Side-chain edits in a minibinder for Entamoeba Mediator subunit 21

The target, Mediator of RNA polymerase II transcription subunit 21 from Entamoeba, has the sequence MERQVDIIDQIFANIDYLNDAMCLPLIELTNRLGTASQKEPQLTDDDYKKYAKDIIGISKGLDGLIDILPPSEIDTEKNNDKIKELTERNTIIDAKLKEILKESDECLSHLYSLDNAVKQEVIYSKK

The starting design is an 81-residue, three-helix minibinder: DVAEELIQLAVIVFAFIMNKLGKKSSGNDDIDKLVDILEDLSDDLEDILSSADDSSLSDVLSRVISSFRRRQRRLDDIIKN

Predicted starting complex, target first:
């Protein structure tokens, strides 16, 4: 009993931490919008890598914590109603998520390629 | 456009977390509350994205940050319980 509660508390804390990590770049954009003469504020490549690394790191930690949780109860009627609602919403969200993931994968893959190219330019120059 | 990409990333991450938690919802009220909070947050973000063309960037950012902070307070209440 106490062990499962501790894991759930850790999941809550890490989701809270993840929310903070997602807010940081938005707050930075807000600050640049308010103080810059430019209409379209941007993050530097170093800023982007730092924020993305933090978000991905926290997300991996959450993935591991959730995997530790025991599976759903088989006989709970209350959970069946919630599971049906979530399943219907997950179907809709999953369709949207697959479209967004395709676009985000291309963006993240581009960022990883830039990071690797920078490391390769330091080690040796071919271009 | 950077703000929209970051908000879309948040929706993606929350959808993954909701999906995994949904498979682990075992009559634990805390897990159900967590899924509800993430669902509400994801809905808020989708609503903001849907109206982003008619809204200023400052309004979009303010609404998103406010949504995160409001839902974080609800998360803190559950942790204390």
């Amino acid at each position: 009993m106490e062990r499962q509660v501790d894991i759930i508390d850790q999941i809550f804390a890490n989701i809270d931490y993840l929310n903070d990590a997602m807010c940081l770049p938005l707050i930075e954009l807000t600050n640049r919008l308010g103080t810059a003469s430019q209409k379209e504020p941007q993050l530097t490549d170093d800023d982007y890598k730092k924020y993305a690394k933090d978000i991905i790191g926290i997300s991996k930690g959450l993935d591991g914590l959730i995997d530790i949780l025991p599976p759903s109860e088989i006989d709970t009627e209350k959970n069946n109603d919630k599971i049906k609602e979530l399943t219907e919403r997950n179907t809709i969200i999953d369709a949207k998520l697959k479209e967004i993931l395709k676009e985000s994968d291309e963006c993240l893959s581009h960022l990883y390629s830039l990071d690797n190219a920078v490391k390769q330019e330091v080690i040796y120059s071919k271009k | 456009d950077v703000a929209e990409e970051l908000i879309q990333l948040a929706v993606i991450v929350f959808a993954f977390i909701m999906n995994k938690l949904g498979k682990k919802s075992s009559g634990n009220d805390d897990i159900d509350k967590l899924v509800d909070i993430l669902e509400d947050l994801s809905d808020d973000l989708e609503d903001i994205l849907s109206s982003a063309d008619d809204s200023s960037l400052s309004d979009v950012l303010s609404r998103v940050i406010s949504s995160f902070r409001r839902r974080q307070r609800r998360l803190d209440d559950i942790i204390k319980n």

The site is largely helical, with hydrophobic target residues such as Phe12, Met22, Leu26 and Ile66 near the acidic Asp16, Asp63 and Asp67. All structures and binding outcomes here are computed predictions, not experimental measurements. Each trial is compared with the parent sequence, the best design up to that point.

The first trial makes Phe16→Trp and Lys20→Ile in binder helix 1. Phe16 has no steady contact, while Lys20 forms salt bridges with target Asp63 and Asp67 and lies against Ile66. The pair is predicted to be severely damaging, and no reliable pose emerges. Lost charge pairing or the bulky indole could be responsible.

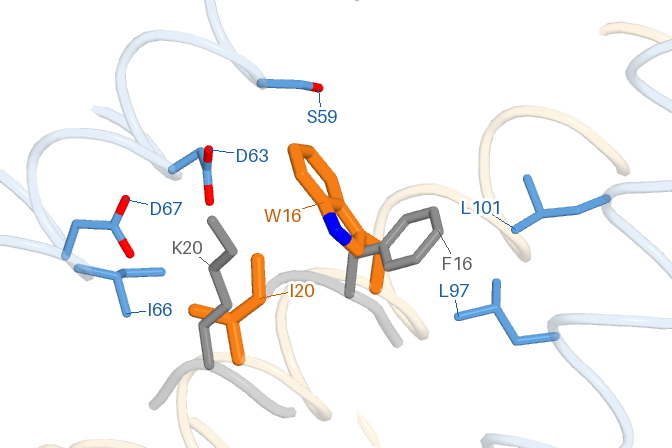
Phe16→Trp and Lys20→Ile near target Asp63, Ile66 and Asp67, with old side chains gray, new ones orange and target residues blue. Throughout, dashed lines are the polar contacts of just the one model drawn; some don't hold up in repeat predictions, and the text doesn't count them.

Glu5→Lys reverses the charge of a helix 1 residue that hydrogen-bonds to target Tyr48. The edit is predicted to be tolerated, but is not kept. Lysine rests against Tyr48 and pairs with target Asp45, apparently exchanging one polar interaction for another of similar worth.

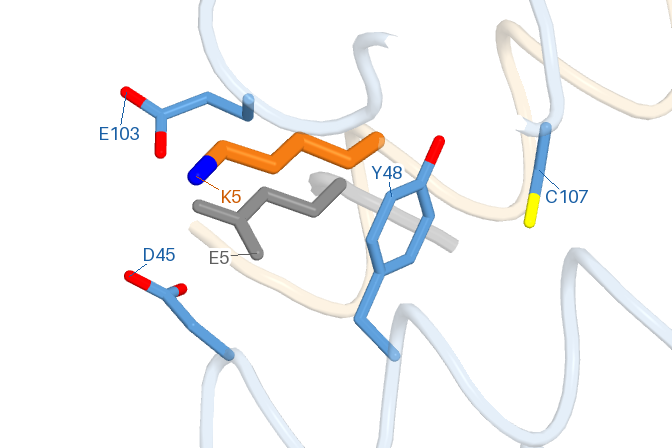
Glu5→Lys beside target Asp45 and Tyr48.

In helix 3, Leu57→Gln replaces a side chain that touches target Leu33 and Pro41. The variant ranks higher and becomes the parent sequence. Glutamine retains only the Pro41 contact, while binder Lys23 gains a backbone hydrogen bond to target Ser72. A polar group may suit this edge of the site, although the local contacts do not explain the gain.

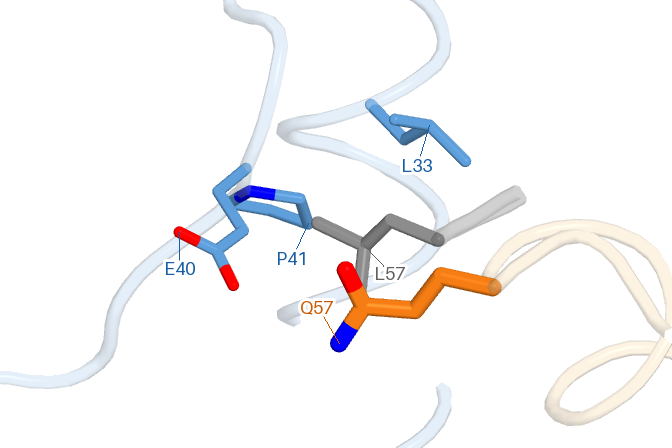
Leu57→Gln beside target Leu33 and Pro41.

Ser26→Trp alters the loop after helix 1, where serine makes no lasting target contact. The design ranks far lower and cannot be placed with confidence. The loop may lack room for so large a ring, or may need serine's flexibility.

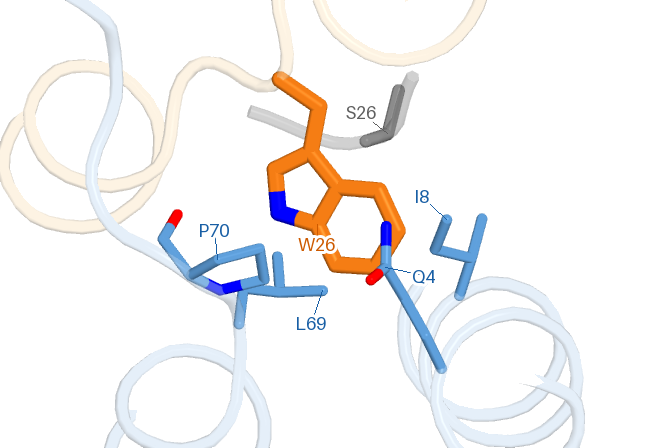
Ser26→Trp laid onto the earlier design's pose, near target Gln4, Ile8, Leu69 and Pro70.

Ala15→Tyr and Phe16→Tyr change neighbours in helix 1; the alanine grazes target Asn90, and the phenylalanine now lies against target Asp63. Together they are predicted to be damaging. Tyr16 adds a hydrogen bond to Asp63, but Tyr15 finds no stable partner and binder Ile12 loses target Leu97. The added bulk may cost more than the bond returns.

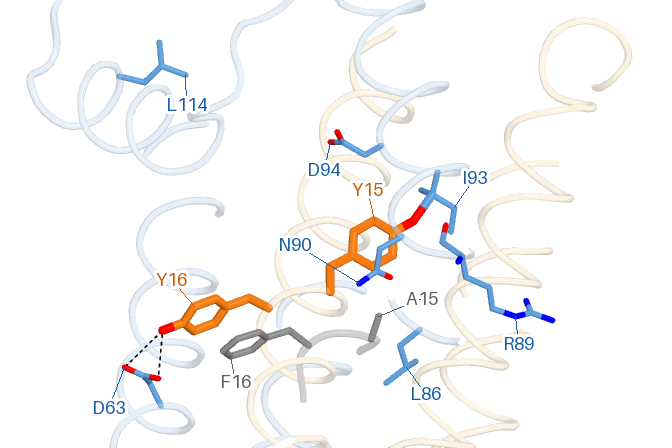
Ala15→Tyr and Phe16→Tyr with target Asp63, Asn90 and Ile93.

Val13→Phe enlarges a helix 1 residue seated against target Leu18 and Met22. The prediction is one of severe damage, with no dependable pose. Valine probably occupies a space too tight for an aromatic ring.

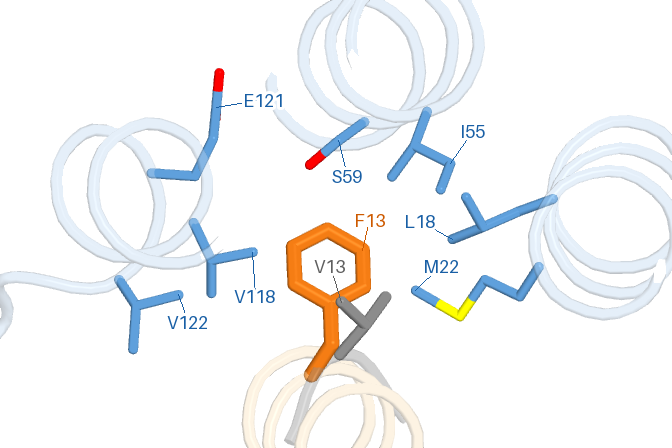
Val13→Phe among target Leu18, Met22, Ile55 and Ser59.

The next trial combines Ala3→Leu in helix 1 with Asp30→Lys in helix 2. Ala3 only brushes target Leu26 and Leu29, and Asp30 touches target Phe12. The combination is predicted to be advantageous, and both edits enter the parent sequence. Leu3 settles against Leu29, while Lys30 spans target Ile8 and Phe12. Either longer side chain could help by covering hydrophobic surface, and removing an acid near target Asp9 may contribute.

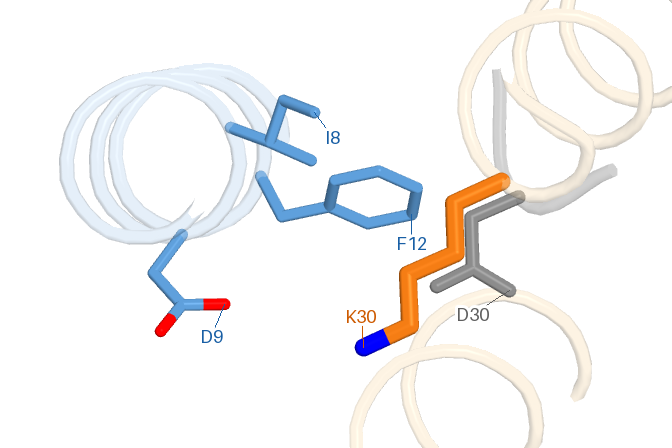
Asp30→Lys beside target Ile8, Asp9 and Phe12.

Val13→Leu adds a single carbon at the contact with target Leu18 and Met22. This variant ranks far lower. Leucine keeps Met22 but loses Leu18; binder Glu5 and Leu6 lose target Tyr48, and binder Leu9 loses target Ala52. As with phenylalanine, poor fit seems likely, here loosening the start of helix 1.

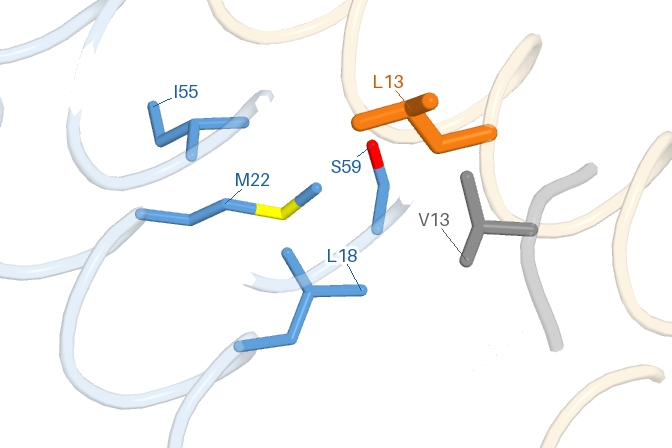
Val13→Leu with target Leu18, Met22, Ile55 and Ser59.

Glu39→Asp shortens a helix 2 residue that pairs with target Lys82, and Leu61→Tyr replaces a helix 3 contact with target Leu26 and Leu29. The two are predicted to be strongly damaging. Asp39 loses the salt bridge, and Tyr61 leaves Leu26 to lie against target Leu29, Thr30 and Leu33. Shorter reach and displaced packing are both plausible causes.

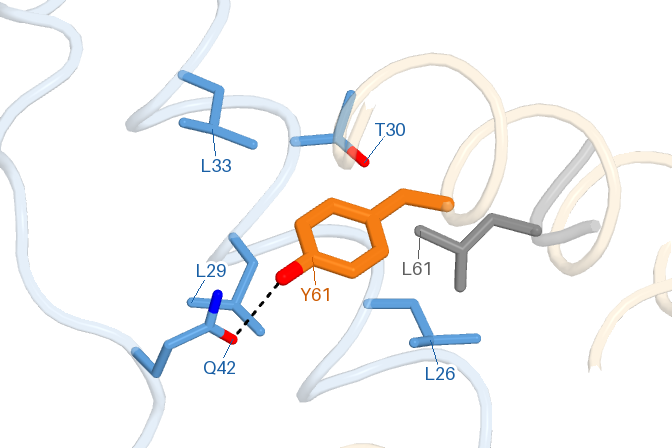
Leu61→Tyr near target Leu26, Leu29, Thr30 and Leu33.

Ala15→Gln, at a position now without steady contact, accompanies Leu34→Pro in helix 2, where leucine covers target Phe12 and Ile15. The design ranks lower. Gln15 reaches target Ile93, but Pro34 keeps only Phe12, and binder Lys30 loses target Ile8. Proline cannot donate a backbone hydrogen bond and may distort the helix, though its effect is not isolated.

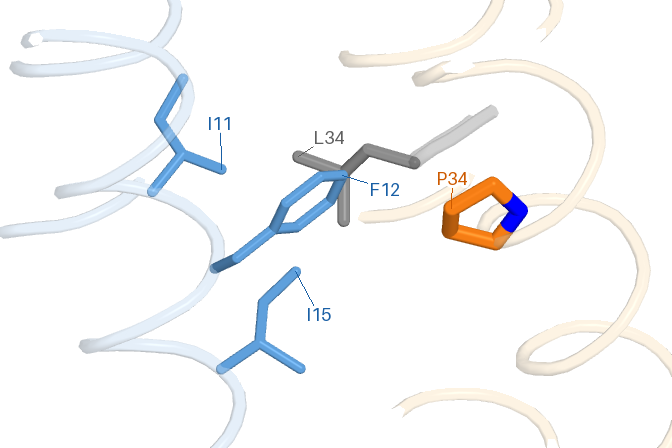
Leu34→Pro beside target Ile11, Phe12 and Ile15.

Leu6→Phe and Ile78→Phe introduce rings into helices 1 and 3. Leu6 touches target Pro25 and Tyr48, and Ile78 touches target Phe12. The edits are predicted to be damaging. Phe78 keeps its partner and Phe6 extends to target Met22, Leu26, Leu43 and Ile55, yet binder Leu9 loses Ile55 and binder Val13 loses target Leu18. One residue's broader contact may come at its neighbours' expense.

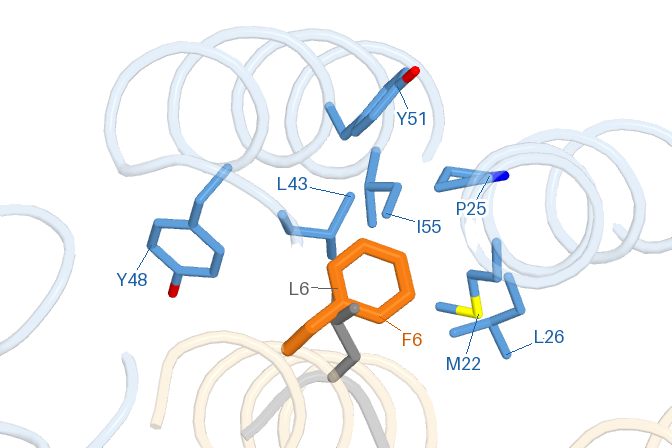
Leu6→Phe among target Met22, Pro25, Leu26, Tyr48 and Ile55.

Lys23→Ala and Glu39→Gln remove two binder charges. Lys23 pairs with target Glu121 and makes a backbone hydrogen bond to Ser72, while Glu39 pairs with target Lys82. The ranking is essentially unchanged, and the parent sequence stays. Ala23 and Gln39 merely skim target Ser72 and Glu85, respectively. Both salt bridges therefore seem dispensable, which casts more suspicion on Tyr61 in the earlier pairing with Asp39.

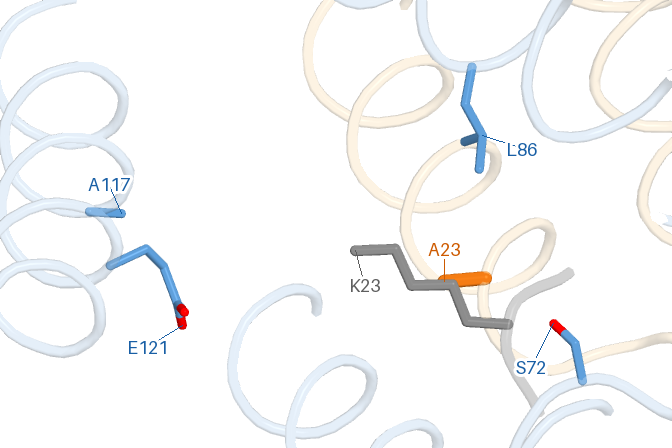
Lys23→Ala near target Ser72 and Glu121.

Near the end of helix 3, Asp76→Arg replaces an acid close to target Asp16, and Ile79→Ala trims a contact with target Phe12. The variant ranks higher, and both edits are carried forward. Arg76 forms a salt bridge with Asp16, Ala79 still touches Phe12, and binder Gln57 gains a hydrogen bond to target Gln42. Turning repulsion into attraction is the likeliest explanation, although the alanine may share the credit.

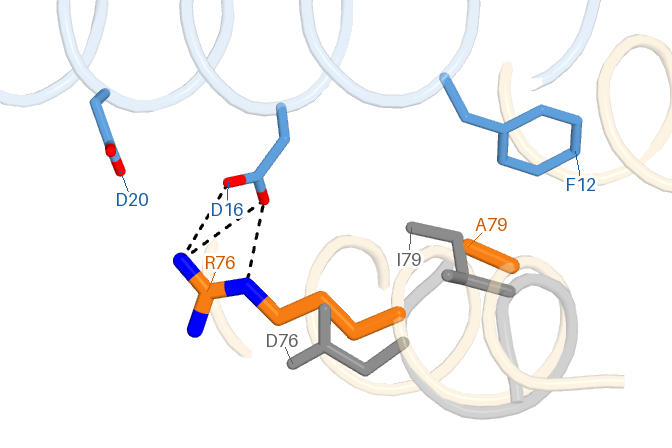
Asp76→Arg and Ile79→Ala near target Phe12 and Asp16, with the old binder laid onto the new pose.

Lys20→Arg preserves the charge that engages target Asp63 and Asp67 beside Ile66. It is predicted to be tolerated and is not adopted. Arginine keeps Asp63 and Ile66 but gives up the Asp67 bridge, suggesting that either long, basic side chain can serve.

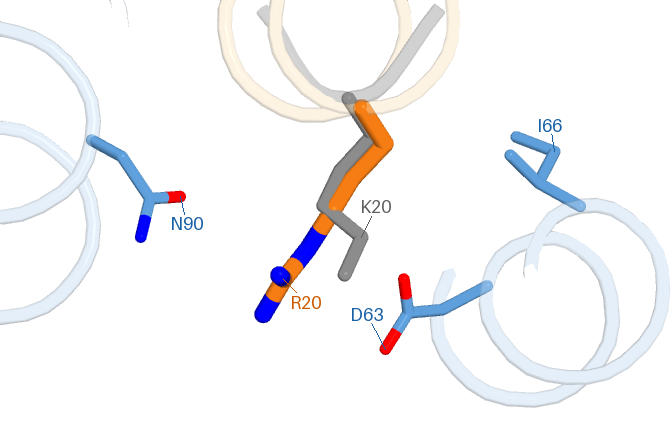
Lys20→Arg near target Asp63 and Ile66, with the old binder laid onto the new pose.

At the binder's amino terminus, Asp1→Ser changes a residue without steady contact, and Val2→Lys one that touches target Leu43 and Tyr48. The design ranks about level, leaving the parent sequence in place. Ser1 grazes target Gln42, while Lys2 retains valine's partners and pairs with target Asp45. An exposed salt bridge probably adds little because water competes for both charges.

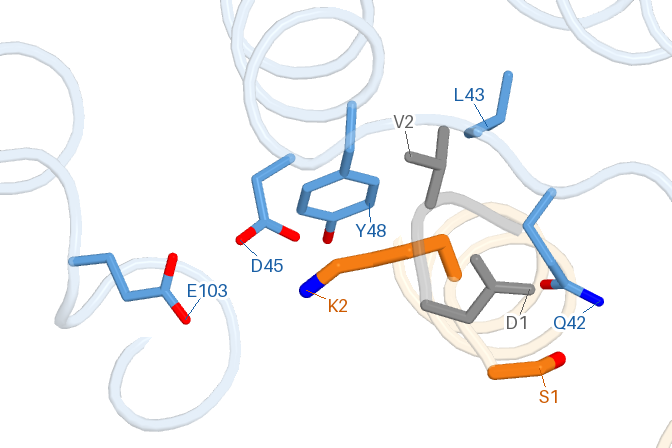
Asp1→Ser and Val2→Lys with target Gln42, Leu43, Asp45 and Tyr48.

Phe68→Asn and Leu75→Lys put polar residues into helix 3. Phe68 covers target Asn19, Met22, Cys23 and Leu26, and Leu75 covers target Phe12, Ile15 and Asp16. Severe damage is predicted. Asn68 hydrogen-bonds to Asn19 and Lys75 pairs with Asp16, but they relinquish Met22, Leu26 and Ile15. The pose shifts, and binder Gln72 loses its hydrogen bonds to Asp16. The new polar bonds apparently cannot replace the hydrophobic packing.

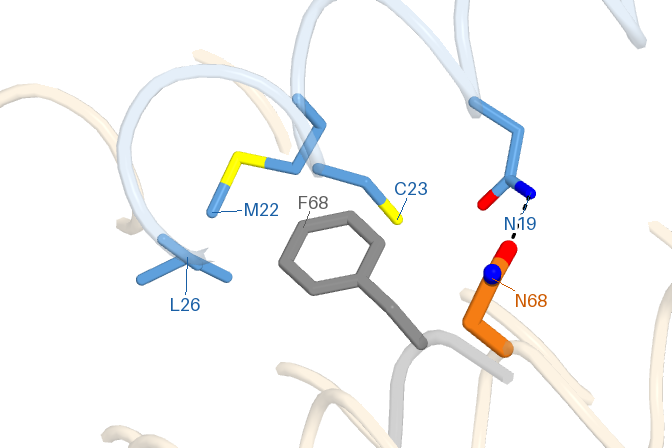
Phe68→Asn beside target Asn19, Met22, Cys23 and Leu26.

Phe68→Leu places a smaller hydrophobic residue on the same patch of target Asn19, Met22, Cys23 and Leu26. The edit is predicted to be tolerated, without displacing the parent sequence. Leucine keeps all but Leu26 and makes a backbone hydrogen bond to Asn19, so an aromatic ring seems unnecessary here.

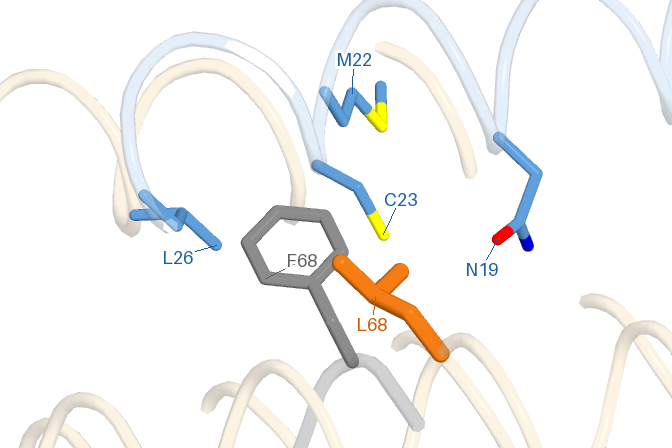
Phe68→Leu beside target Asn19, Met22, Cys23 and Leu26.

Val13→Met lengthens the contact with target Leu18 and Met22, while Leu38→Val shortens a helix 2 residue resting on target Ile15. The result ranks far lower. Met13 abandons both partners for target Ile55, Val38 scarcely reaches Ile15, and binder Leu3, Glu5 and Leu6 each lose a contact. This fits the earlier signs of crowding at position 13, though Val38 may contribute.

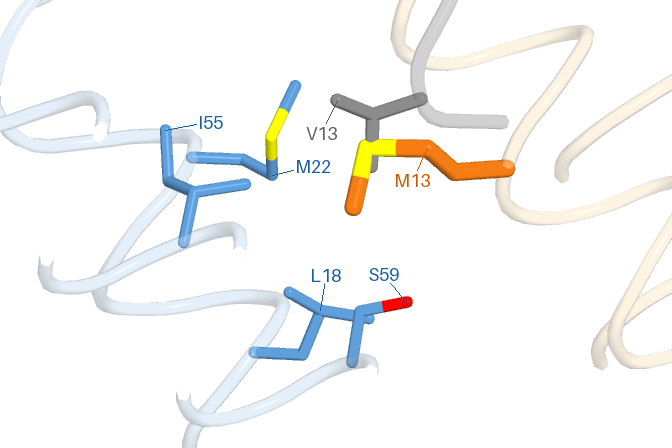
Val13→Met among target Leu18, Met22, Ile55 and Ser59.

The best design carries Ala3→Leu, Asp30→Lys, Leu57→Gln, Asp76→Arg and Ile79→Ala. It ranks far higher than the start, and its interface is predicted with confidence. Its sequence is DVLEELIQLAVIVFAFIMNKLGKKSSGNDKIDKLVDILEDLSDDLEDILSSADDSSQSDVLSRVISSFRRRQRRLRDIAKN

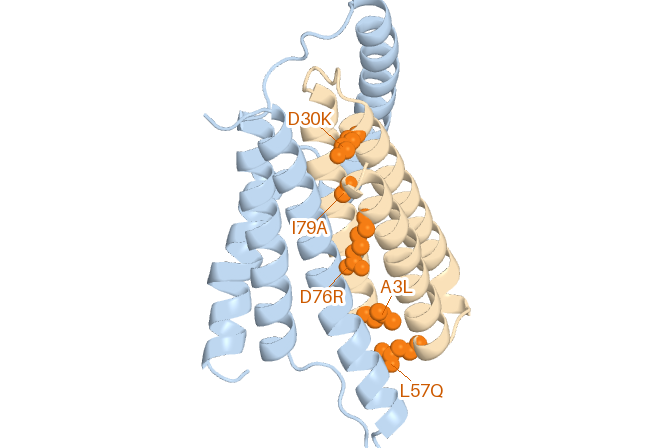
The final complex, with the target pale blue, the binder pale orange and side chains that differ from the start as orange spheres.

The predictions favor a hydrophobic interface of closely fitted side chains. Binder Val13 is best left compact against target Leu18 and Met22, with aliphatic residues at binder positions 3, 6, 9 and 61 along target Pro25, Leu26, Leu29 and Ile55. Binder position 68 accepts phenylalanine or leucine, and leucines at 34, 38 and 75 cover the target's Phe12 and Ile15 patch.

Around this core, the favored binder has a basic residue at 20 facing target Asp63, Arg76 and Gln72 at target Asp16, Lys30 over target Ile8 and Phe12, and glutamine at 57. Extra salt bridges to target Asp45 bring no predicted gain. The predictions argue against enlarging Val13 or placing tryptophan at 26 and, less certainly because the edits came in pairs, against rings at 6, 15 or 61, proline in helix 2, and polar replacements at 68 and 75.